Q: The target is the Excinuclease ABC C subunit domain protein from Bacteroidota: MECFVYIIYSEKLDQFYKGQTQNIQKRIERHNAGSEKATKAGCPWRFIWSGQKDSRSEALLLENKLKNLSRKRLIQFMLKYSEGFATQNELLFIQKLS

The starting nanobody, numbered sequentially along its chain, is: QVQLVESGGGVVQAGGSLRLSCAASGSGYRIESMAWYRQAPGNVRRLVAAIEDPDGSPNYEDSVRGRFTISRDNAENTVSLQMNSLKPEDTAIYYCNVQYIDLRTGKKKNSWGQGTQVTVSS

A model of the two together, with the target as the first chain:
Amino acid sequence: MECFVYIIYSEKLDQFYKGQTQNIQKRIERHNAGSEKATKAGCPWRFIWSGQKDSRSEALLLENKLKNLSRKRLIQFMLKYSEGFATQNELLFIQKLS
Amino acid sequence: QVQLVESGGGVVQAGGSLRLSCAASGSGYRIESMAWYRQAPGNVRRLVAAIEDPDGSPNYEDSVRGRFTISRDNAENTVSLQMNSLKPEDTAIYYCNVQYIDLRTGKKKNSWGQGTQVTVSS
């Protein structure tokens, strides 16, 4: 069973959101449909980074870690694990925020 | 599988030029992305320039745009970085990076060069 931790960004709010899912594309579409209270205010959300984990428990541990990071530390985490960026455009975008 | 040979680093004065080169060798793979990263002491490795696809357009970090030119030779699986108007801030270890598909497994992988030092003195 594939489990993903993901990071999306709202230009409107200048904020990151961290979550976990088994299907990144479907989850991001749900966020951008405005159907989730936690993320509705920040639509549209841009997919930035993801990491795959072998189990749901490992994905939840990583998700909790990312939620507890400051913005500066979250940016440094993504740059350290740069293979997780959706494309090099997102990598370059995050480098500009650092 | 994929082996990278880097060359071209060195010491130059500010305003000078260097050309880095990196050749990928081996068999059983299809190269997708070729890129140059750099790492200054005490910092994370950062993307400098990349060509994501064999026929794709270059992407550059803002600080090097207009000064550096990345180019790719798909027949020789070689990526080069022409660095002009060098500044002391460009001092770093430069790494070649290749993203490729392992044809035996179908999985995407990364390979990194050993790094080549570029030092720009004022």

A: Every structure and binding outcome here comes from computation rather than measurement.

Q: In the first round, does the nanobody gain or lose affinity with Q99I?

A: It loses predicted affinity, so the starting design remains the incumbent. In CDR3, Q99 only grazes target Q88, while isoleucine rests against target E83. Binder Y37, K107 and N110 also gain polar contacts with target S82, D54 and E83, respectively, so the contacts leave the loss unexplained.

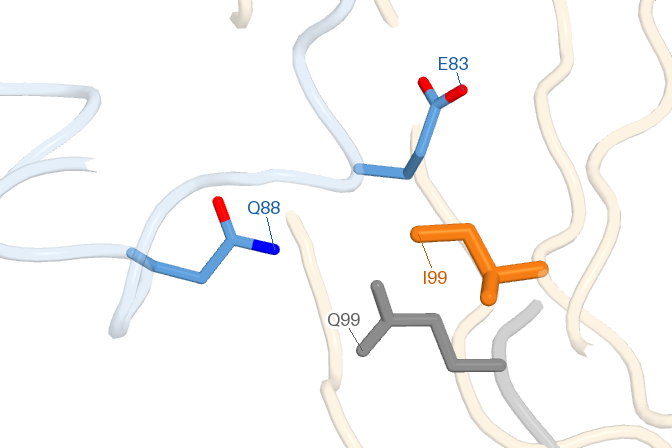
Q99I near target E83 and Q88, with the old side chain gray, the new one orange and target residues blue. Only one of the repeated predictions is pictured each time, with dashes for its possible hydrogen bonds; the description keeps to bonds found in a majority of the models.

Q: Would you expect S33Y+N59F to loosen the binder's hold?

A: Yes, the modelled hold loosens, and the pair is dropped. Beforehand, S33 in CDR1 hydrogen-bonds to target Q88, and N59 in CDR2 brushes target Q88, N89 and L92. The variant cannot be placed reliably, so what either aromatic ring does is unclear.

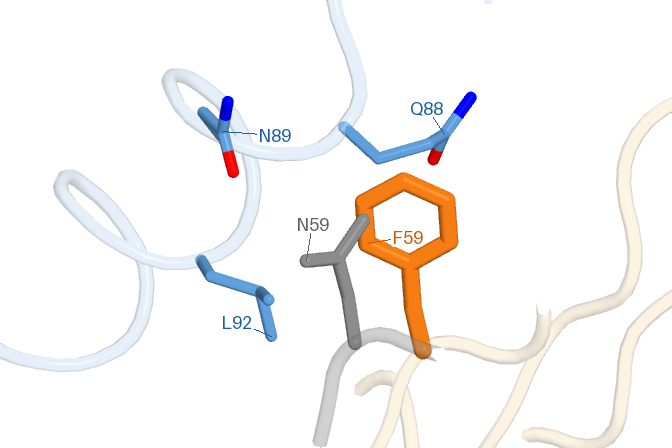
N59F with target Q88, N89 and L92.

Q: Is S33H+A35V neutral for binding?

A: No, it is predicted to be very detrimental and is discarded. Binder S33 bonds to target Q88, and A35 lies just within reach of it. Enlarging both might crowd that glutamine, but there is no dependable pose to confirm this.

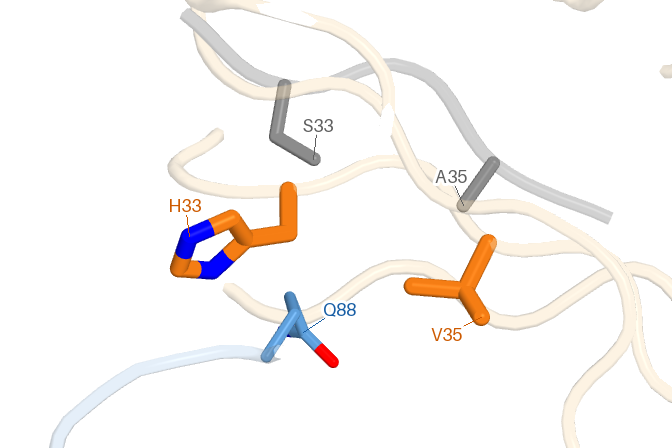
S33H+A35V with target Q88.

Q: Where does A50H+Q99T land relative to the incumbent?

A: About on par in the predictions, so the incumbent stays. In CDR2, A50 rests against target Q88; histidine keeps that contact, reaches target L92 and hydrogen-bonds to target Q88 and N89. Binder T99, like the glutamine, hardly meets target Q88. Binder Y37 gains a bond to that residue while binder E52 loses its contacts there, so gains and losses may cancel.

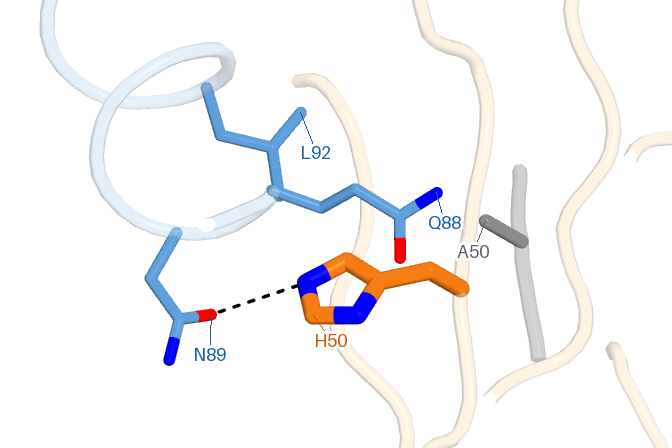
A50H with target Q88, N89 and L92.

Q: Compared with the incumbent, does S33Y+Q99I+N110Q improve binding?

A: Yes, predicted binding improves, making this the incumbent. In CDR3, N110 only skims target E83, whereas the longer Q110 lies against it and hydrogen-bonds to target S82 and E83. Binder I99 also meets target E83, and Y33 trades serine's bond to target Q88 for packing.

The pose shifts as well. Binder Y37 leaves target L91 to bond with target S82, and K107 forms a salt bridge with target D54. At target Q88, binder N59 settles in while L47 loses its packing and E52 its backbone bond. Glutamine's extra reach plausibly helps, but no substitution can be credited alone.

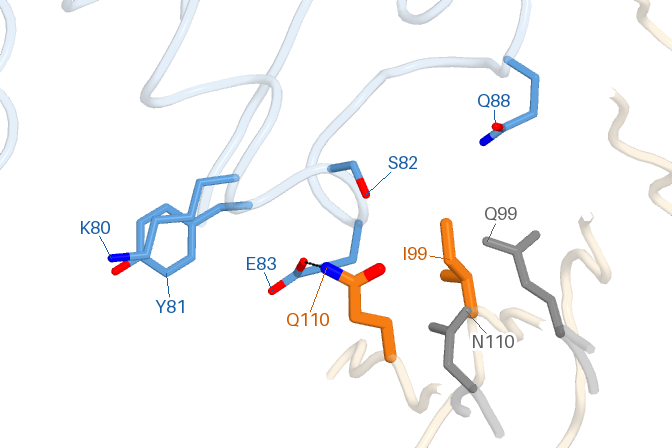
N110Q+Q99I with target K80, Y81, S82, E83 and Q88.

Q: Does P54A+N59F gain or lose affinity?

A: It gains computed affinity, and both substitutions carry forward. Binder N59 lies against target Q88, while phenylalanine covers both Q88 and N89; a flat ring can pack well against amide side chains. Binder position 54 has no lasting contact either way, though removing proline could relax CDR2. N59F was part of a losing pair earlier, so its context may matter.

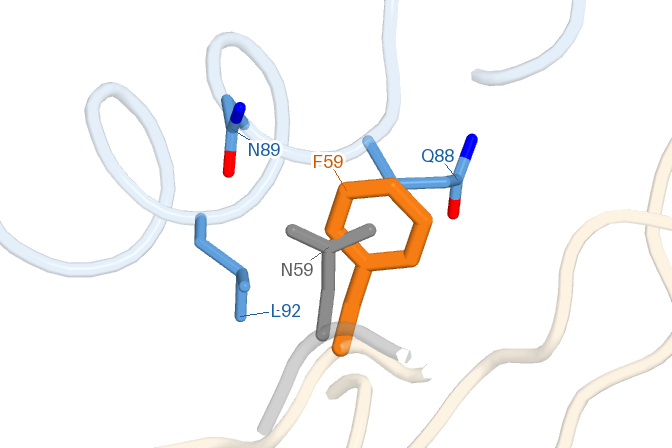
N59F with target Q88, N89 and L92.

Q: Would you expect Y33N to loosen the hold?

A: No, the predicted hold is essentially unchanged, and Y33 stays. The tyrosine leans on target Q88, which asparagine scarcely reaches. This suggests the ring's packing is dispensable here.

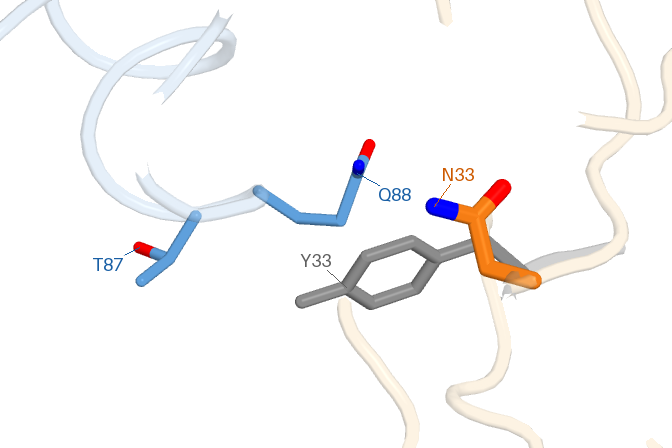
Y33N with target T87 and Q88.

Q: Is K107R a neutral change?

A: No, it is predicted to be beneficial and joins the incumbent. In CDR3, lysine makes a salt bridge with target D54. Arginine keeps it, lies against Q52 on a target strand and hydrogen-bonds to that residue's backbone. Its broad guanidinium group, with several hydrogen-bond donors, probably lets it serve both partners.

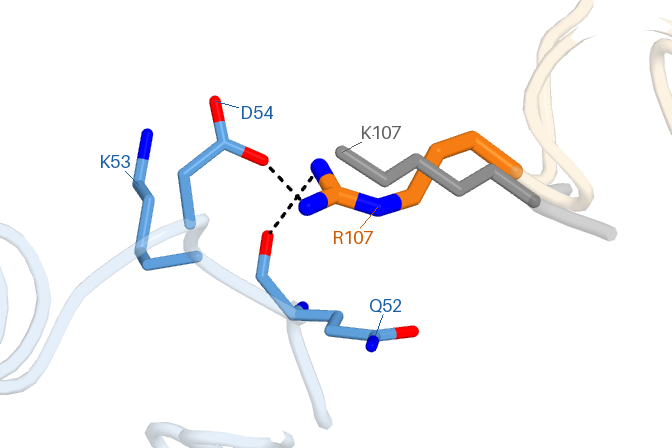
K107R with target Q52, K53 and D54.

Q: Where does D53T+R107K land against the incumbent?

A: Roughly level in the predictions, so it is not adopted. Binder K107 retains the bridge to target D54 but gives up target Q52. Binder position 53 makes no consistent contact before or after. Since lysine alone is the poorer residue, D53T may be compensating indirectly.

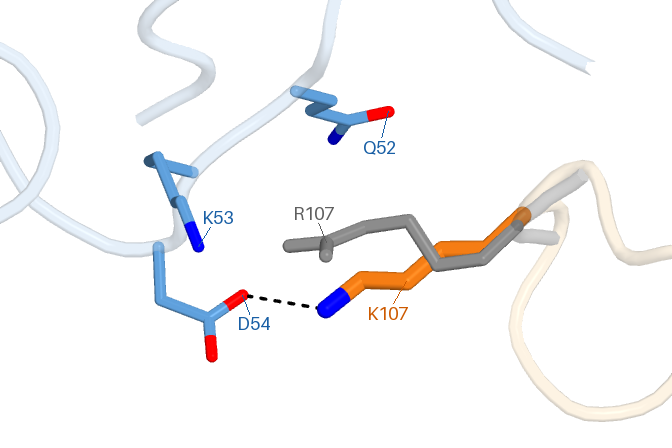
R107K with target Q52, K53 and D54.

Q: Does P58I+R107K improve binding?

A: No, predicted binding declines sharply, and the incumbent stands. The variant lacks the arginine that engages target Q52 and D54, and has no trustworthy pose. Binder P58 has no regular target contact, but since lysine at 107 is tolerated in other designs, the proline may be supporting the shape of CDR2.

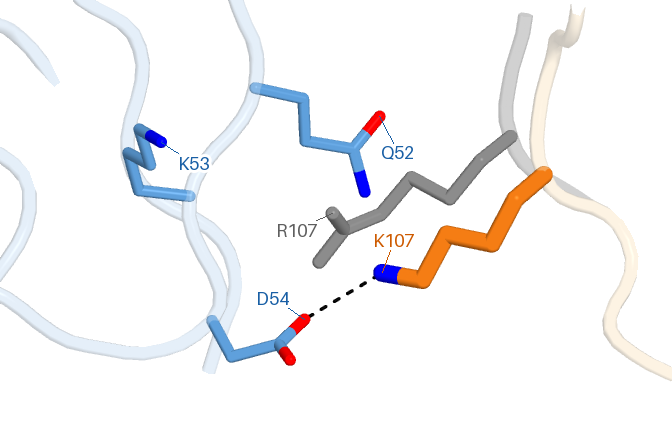
R107K with target Q52, K53 and D54.

Q: Tell me whether F59W+I99T gains or loses affinity.

A: It loses a great deal of predicted affinity and is set aside. Binder W59 still lies against target Q88, but hydrogen-bonds to target N89 instead of packing there. The smaller, polar T99 nearly loses touch with target E83, and binder Q110 exchanges its bond to that glutamate for packing. Lost nonpolar contact at either substituted position could be responsible.

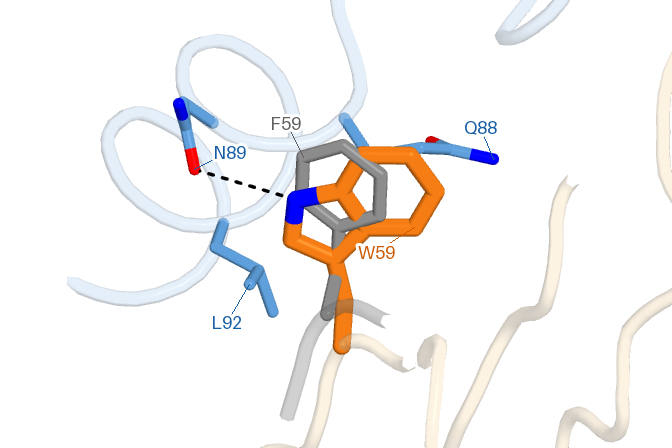
F59W with target Q88, N89 and L92.

Q: Would N97S loosen the hold?

A: No, the modelled hold is about the same, and N97 stays. Neither residue at this CDR3 position keeps contact with the target. Binder Q110 loses bonds to target E83 and the K80 backbone but gains one to the E83 backbone, apparently a fair exchange.

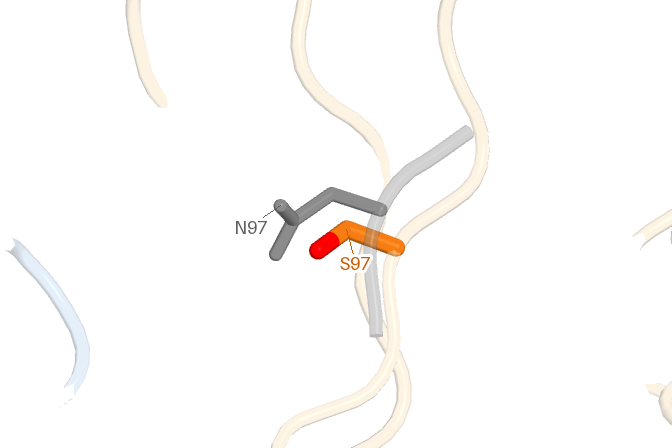
N97S, with no target residue close enough to draw.

Q: Is E32L+D53T neutral for binding?

A: No, it is computed to be beneficial and becomes the incumbent. Neither binder position, in CDR1 and CDR2 respectively, has a stable target contact before or after, so contacts do not explain the gain. Removing two negative charges might ease repulsion from the target's acidic residues or alter the loops' shape.

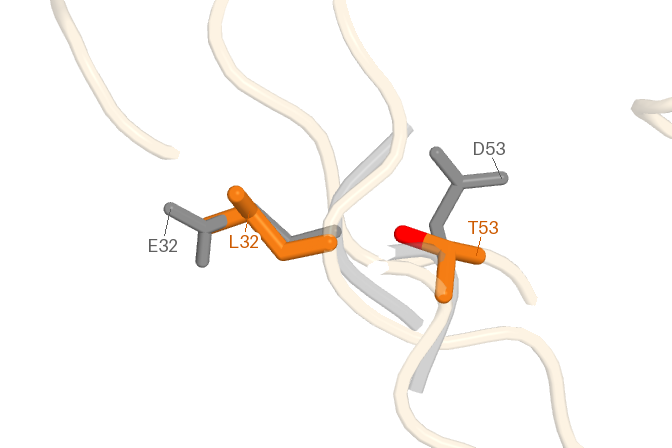
E32L+D53T, with no target residue close enough to draw.

Q: Where does F59I+R107G+K109R land?

A: Far below the incumbent in predicted binding, so it is dropped. Binder I59 keeps target Q88 but swaps N89 for L92. G107, lacking a side chain, loses both the packing with target Q52 and the bridge to target D54. Binder R109, like lysine, only grazes target E83, whose backbone gains a bond from binder K108. The losses at 107 are a likely contributor, though not isolated.

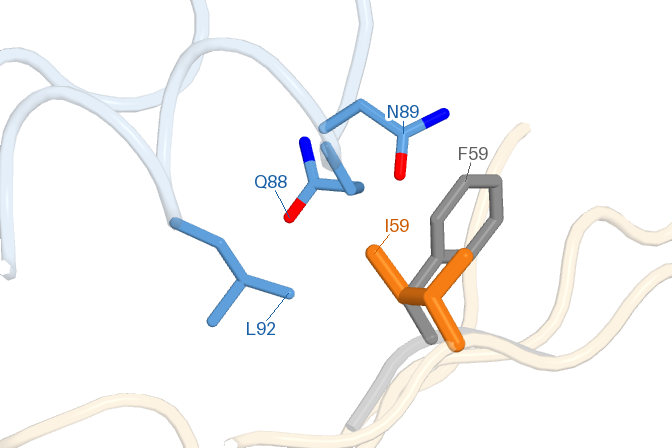
F59I with target Q88, N89 and L92.

Q: Does Y33S+F59N bind better than the incumbent?

A: No, predicted binding falls steeply, and both rings stay. Binder S33 regains its bond to target Q88, and N59 still meets Q88 but no longer covers target N89. Binder K108 goes from packing against target E83 to bonding with its backbone. Given that Y33N is tolerated, losing F59 may matter more, although serine need not behave like asparagine.

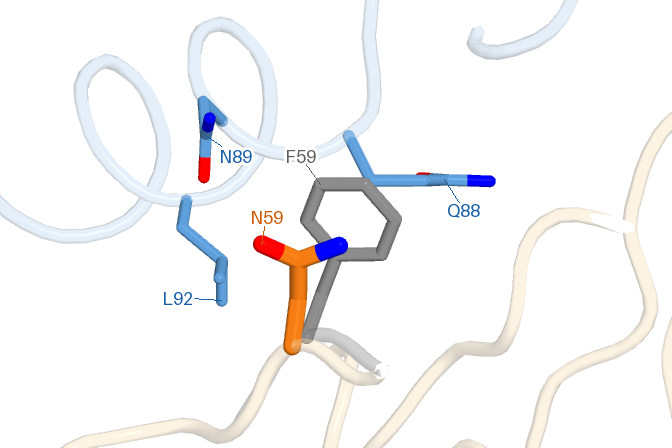
F59N with target Q88, N89 and L92.

Q: Does Y33R+R107V gain or lose affinity?

A: It loses predicted affinity and is not kept. Binder R33 preserves packing with target Q88 and adds a hydrogen bond, but the short, uncharged V107 holds neither target Q52 nor D54. The new bond seemingly cannot make up for that.

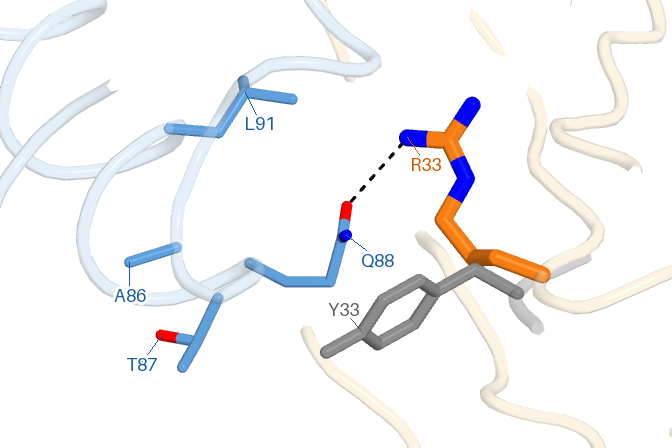
Y33R with target A86, T87, Q88 and L91.

Q: Would you expect Y33S+F59N+R107K to loosen the hold?

A: Yes, the computed hold loosens greatly, so the incumbent remains. Binder S33 bonds to target Q88, K107 still bridges to target D54, and K108 gains a bond to the target E83 backbone. Packing against target N89 and Q52 disappears, however, suggesting that these polar links do not replace close surface contact.

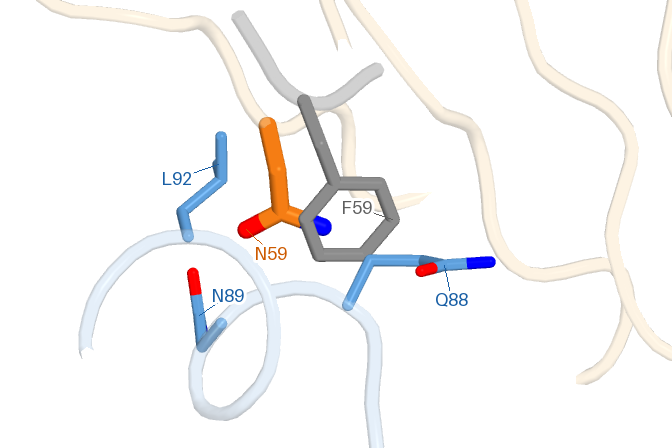
F59N with target Q88, N89 and L92.

Q: Is Y33S+I99Q a neutral change?

A: No, it is predicted to be detrimental and is discarded. Binder S33 again replaces packing at target Q88 with a hydrogen bond, while Q99 rests against target E83 as isoleucine does. Binder K108 gains a bond to the target E83 backbone, and Q110 loses one to the target K80 backbone. A subtly different CDR3 fit might contribute, but the contacts do not single out a cause.

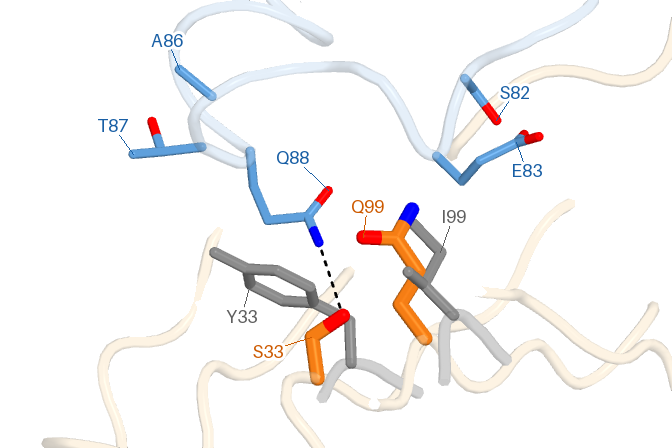
I99Q+Y33S with target S82, E83, A86, T87 and Q88.

Q: Where does R107Q+K108F land relative to the incumbent?

A: Far below it in the predictions, and neither substitution is kept. In the incumbent, R107 engages target Q52 and D54, and K108 lies against target E83. Removing two positive charges beside acidic target residues is plausibly costly, though the variant's placement is too uncertain to show new contacts.

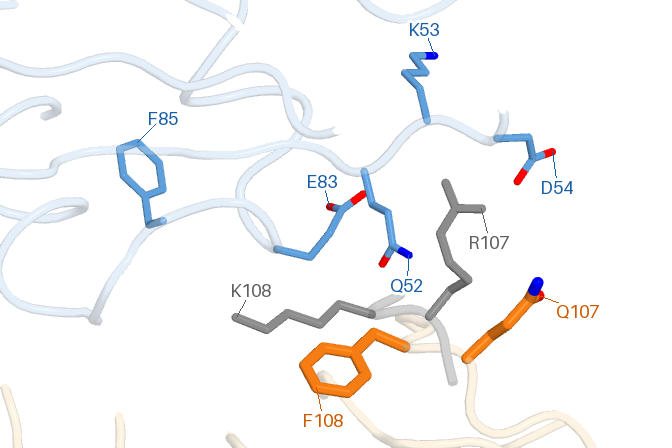
K108F+R107Q laid onto the earlier design's pose, with target Q52, K53, D54, E83 and F85.

Q: Which design is best overall?

A: The one carrying E32L+S33Y+D53T+P54A+N59F+Q99I+K107R+N110Q, which is predicted to bind far better than the start and has a confidently modelled interface: QVQLVESGGGVVQAGGSLRLSCAASGSGYRILYMAWYRQAPGNVRRLVAAIETADGSPFYEDSVRGRFTISRDNAENTVSLQMNSLKPEDTAIYYCNVIYIDLRTGRKKQSWGQGTQVTVSS

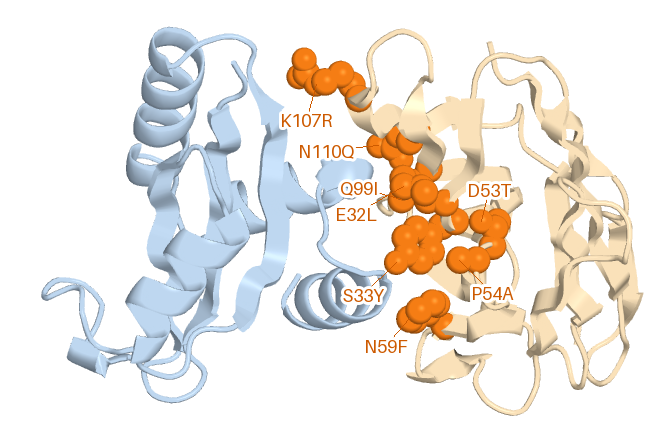
The final complex, with the target pale blue, the binder pale orange and side chains that differ from the start as orange spheres.

Q: What does this target want from a binder?

A: The predictions favor a positively charged CDR3 facing target D54 and E83. Arginine at binder 107, spanning target Q52 and D54, is the one gain traced to a single substitution. Around target E83, they favor packing from binder I99 and K108, with Q110 hydrogen-bonding to target K80, S82 and E83.

At target Q88 and N89, they favor phenylalanine at binder 59, while binder 33 accepts tyrosine or asparagine. Uncharged residues at binder 32 and 53 are favored together, without direct contact. The framework also carries the modelled interface, though these positions are never varied: binder Y37 bonds to target S82, R46 to target Q95 and S98, L47 covers target L91 and L92, and D62 pairs with target K96.

The predictions argue against removing the positive charge at binder 107, replacing P58 or F59, returning to serine at 33, or enlarging 33 and 35 together, although each warning rests on combined substitutions. Extra hydrogen bonds alone are a poor guide here, especially when they come at the cost of packing.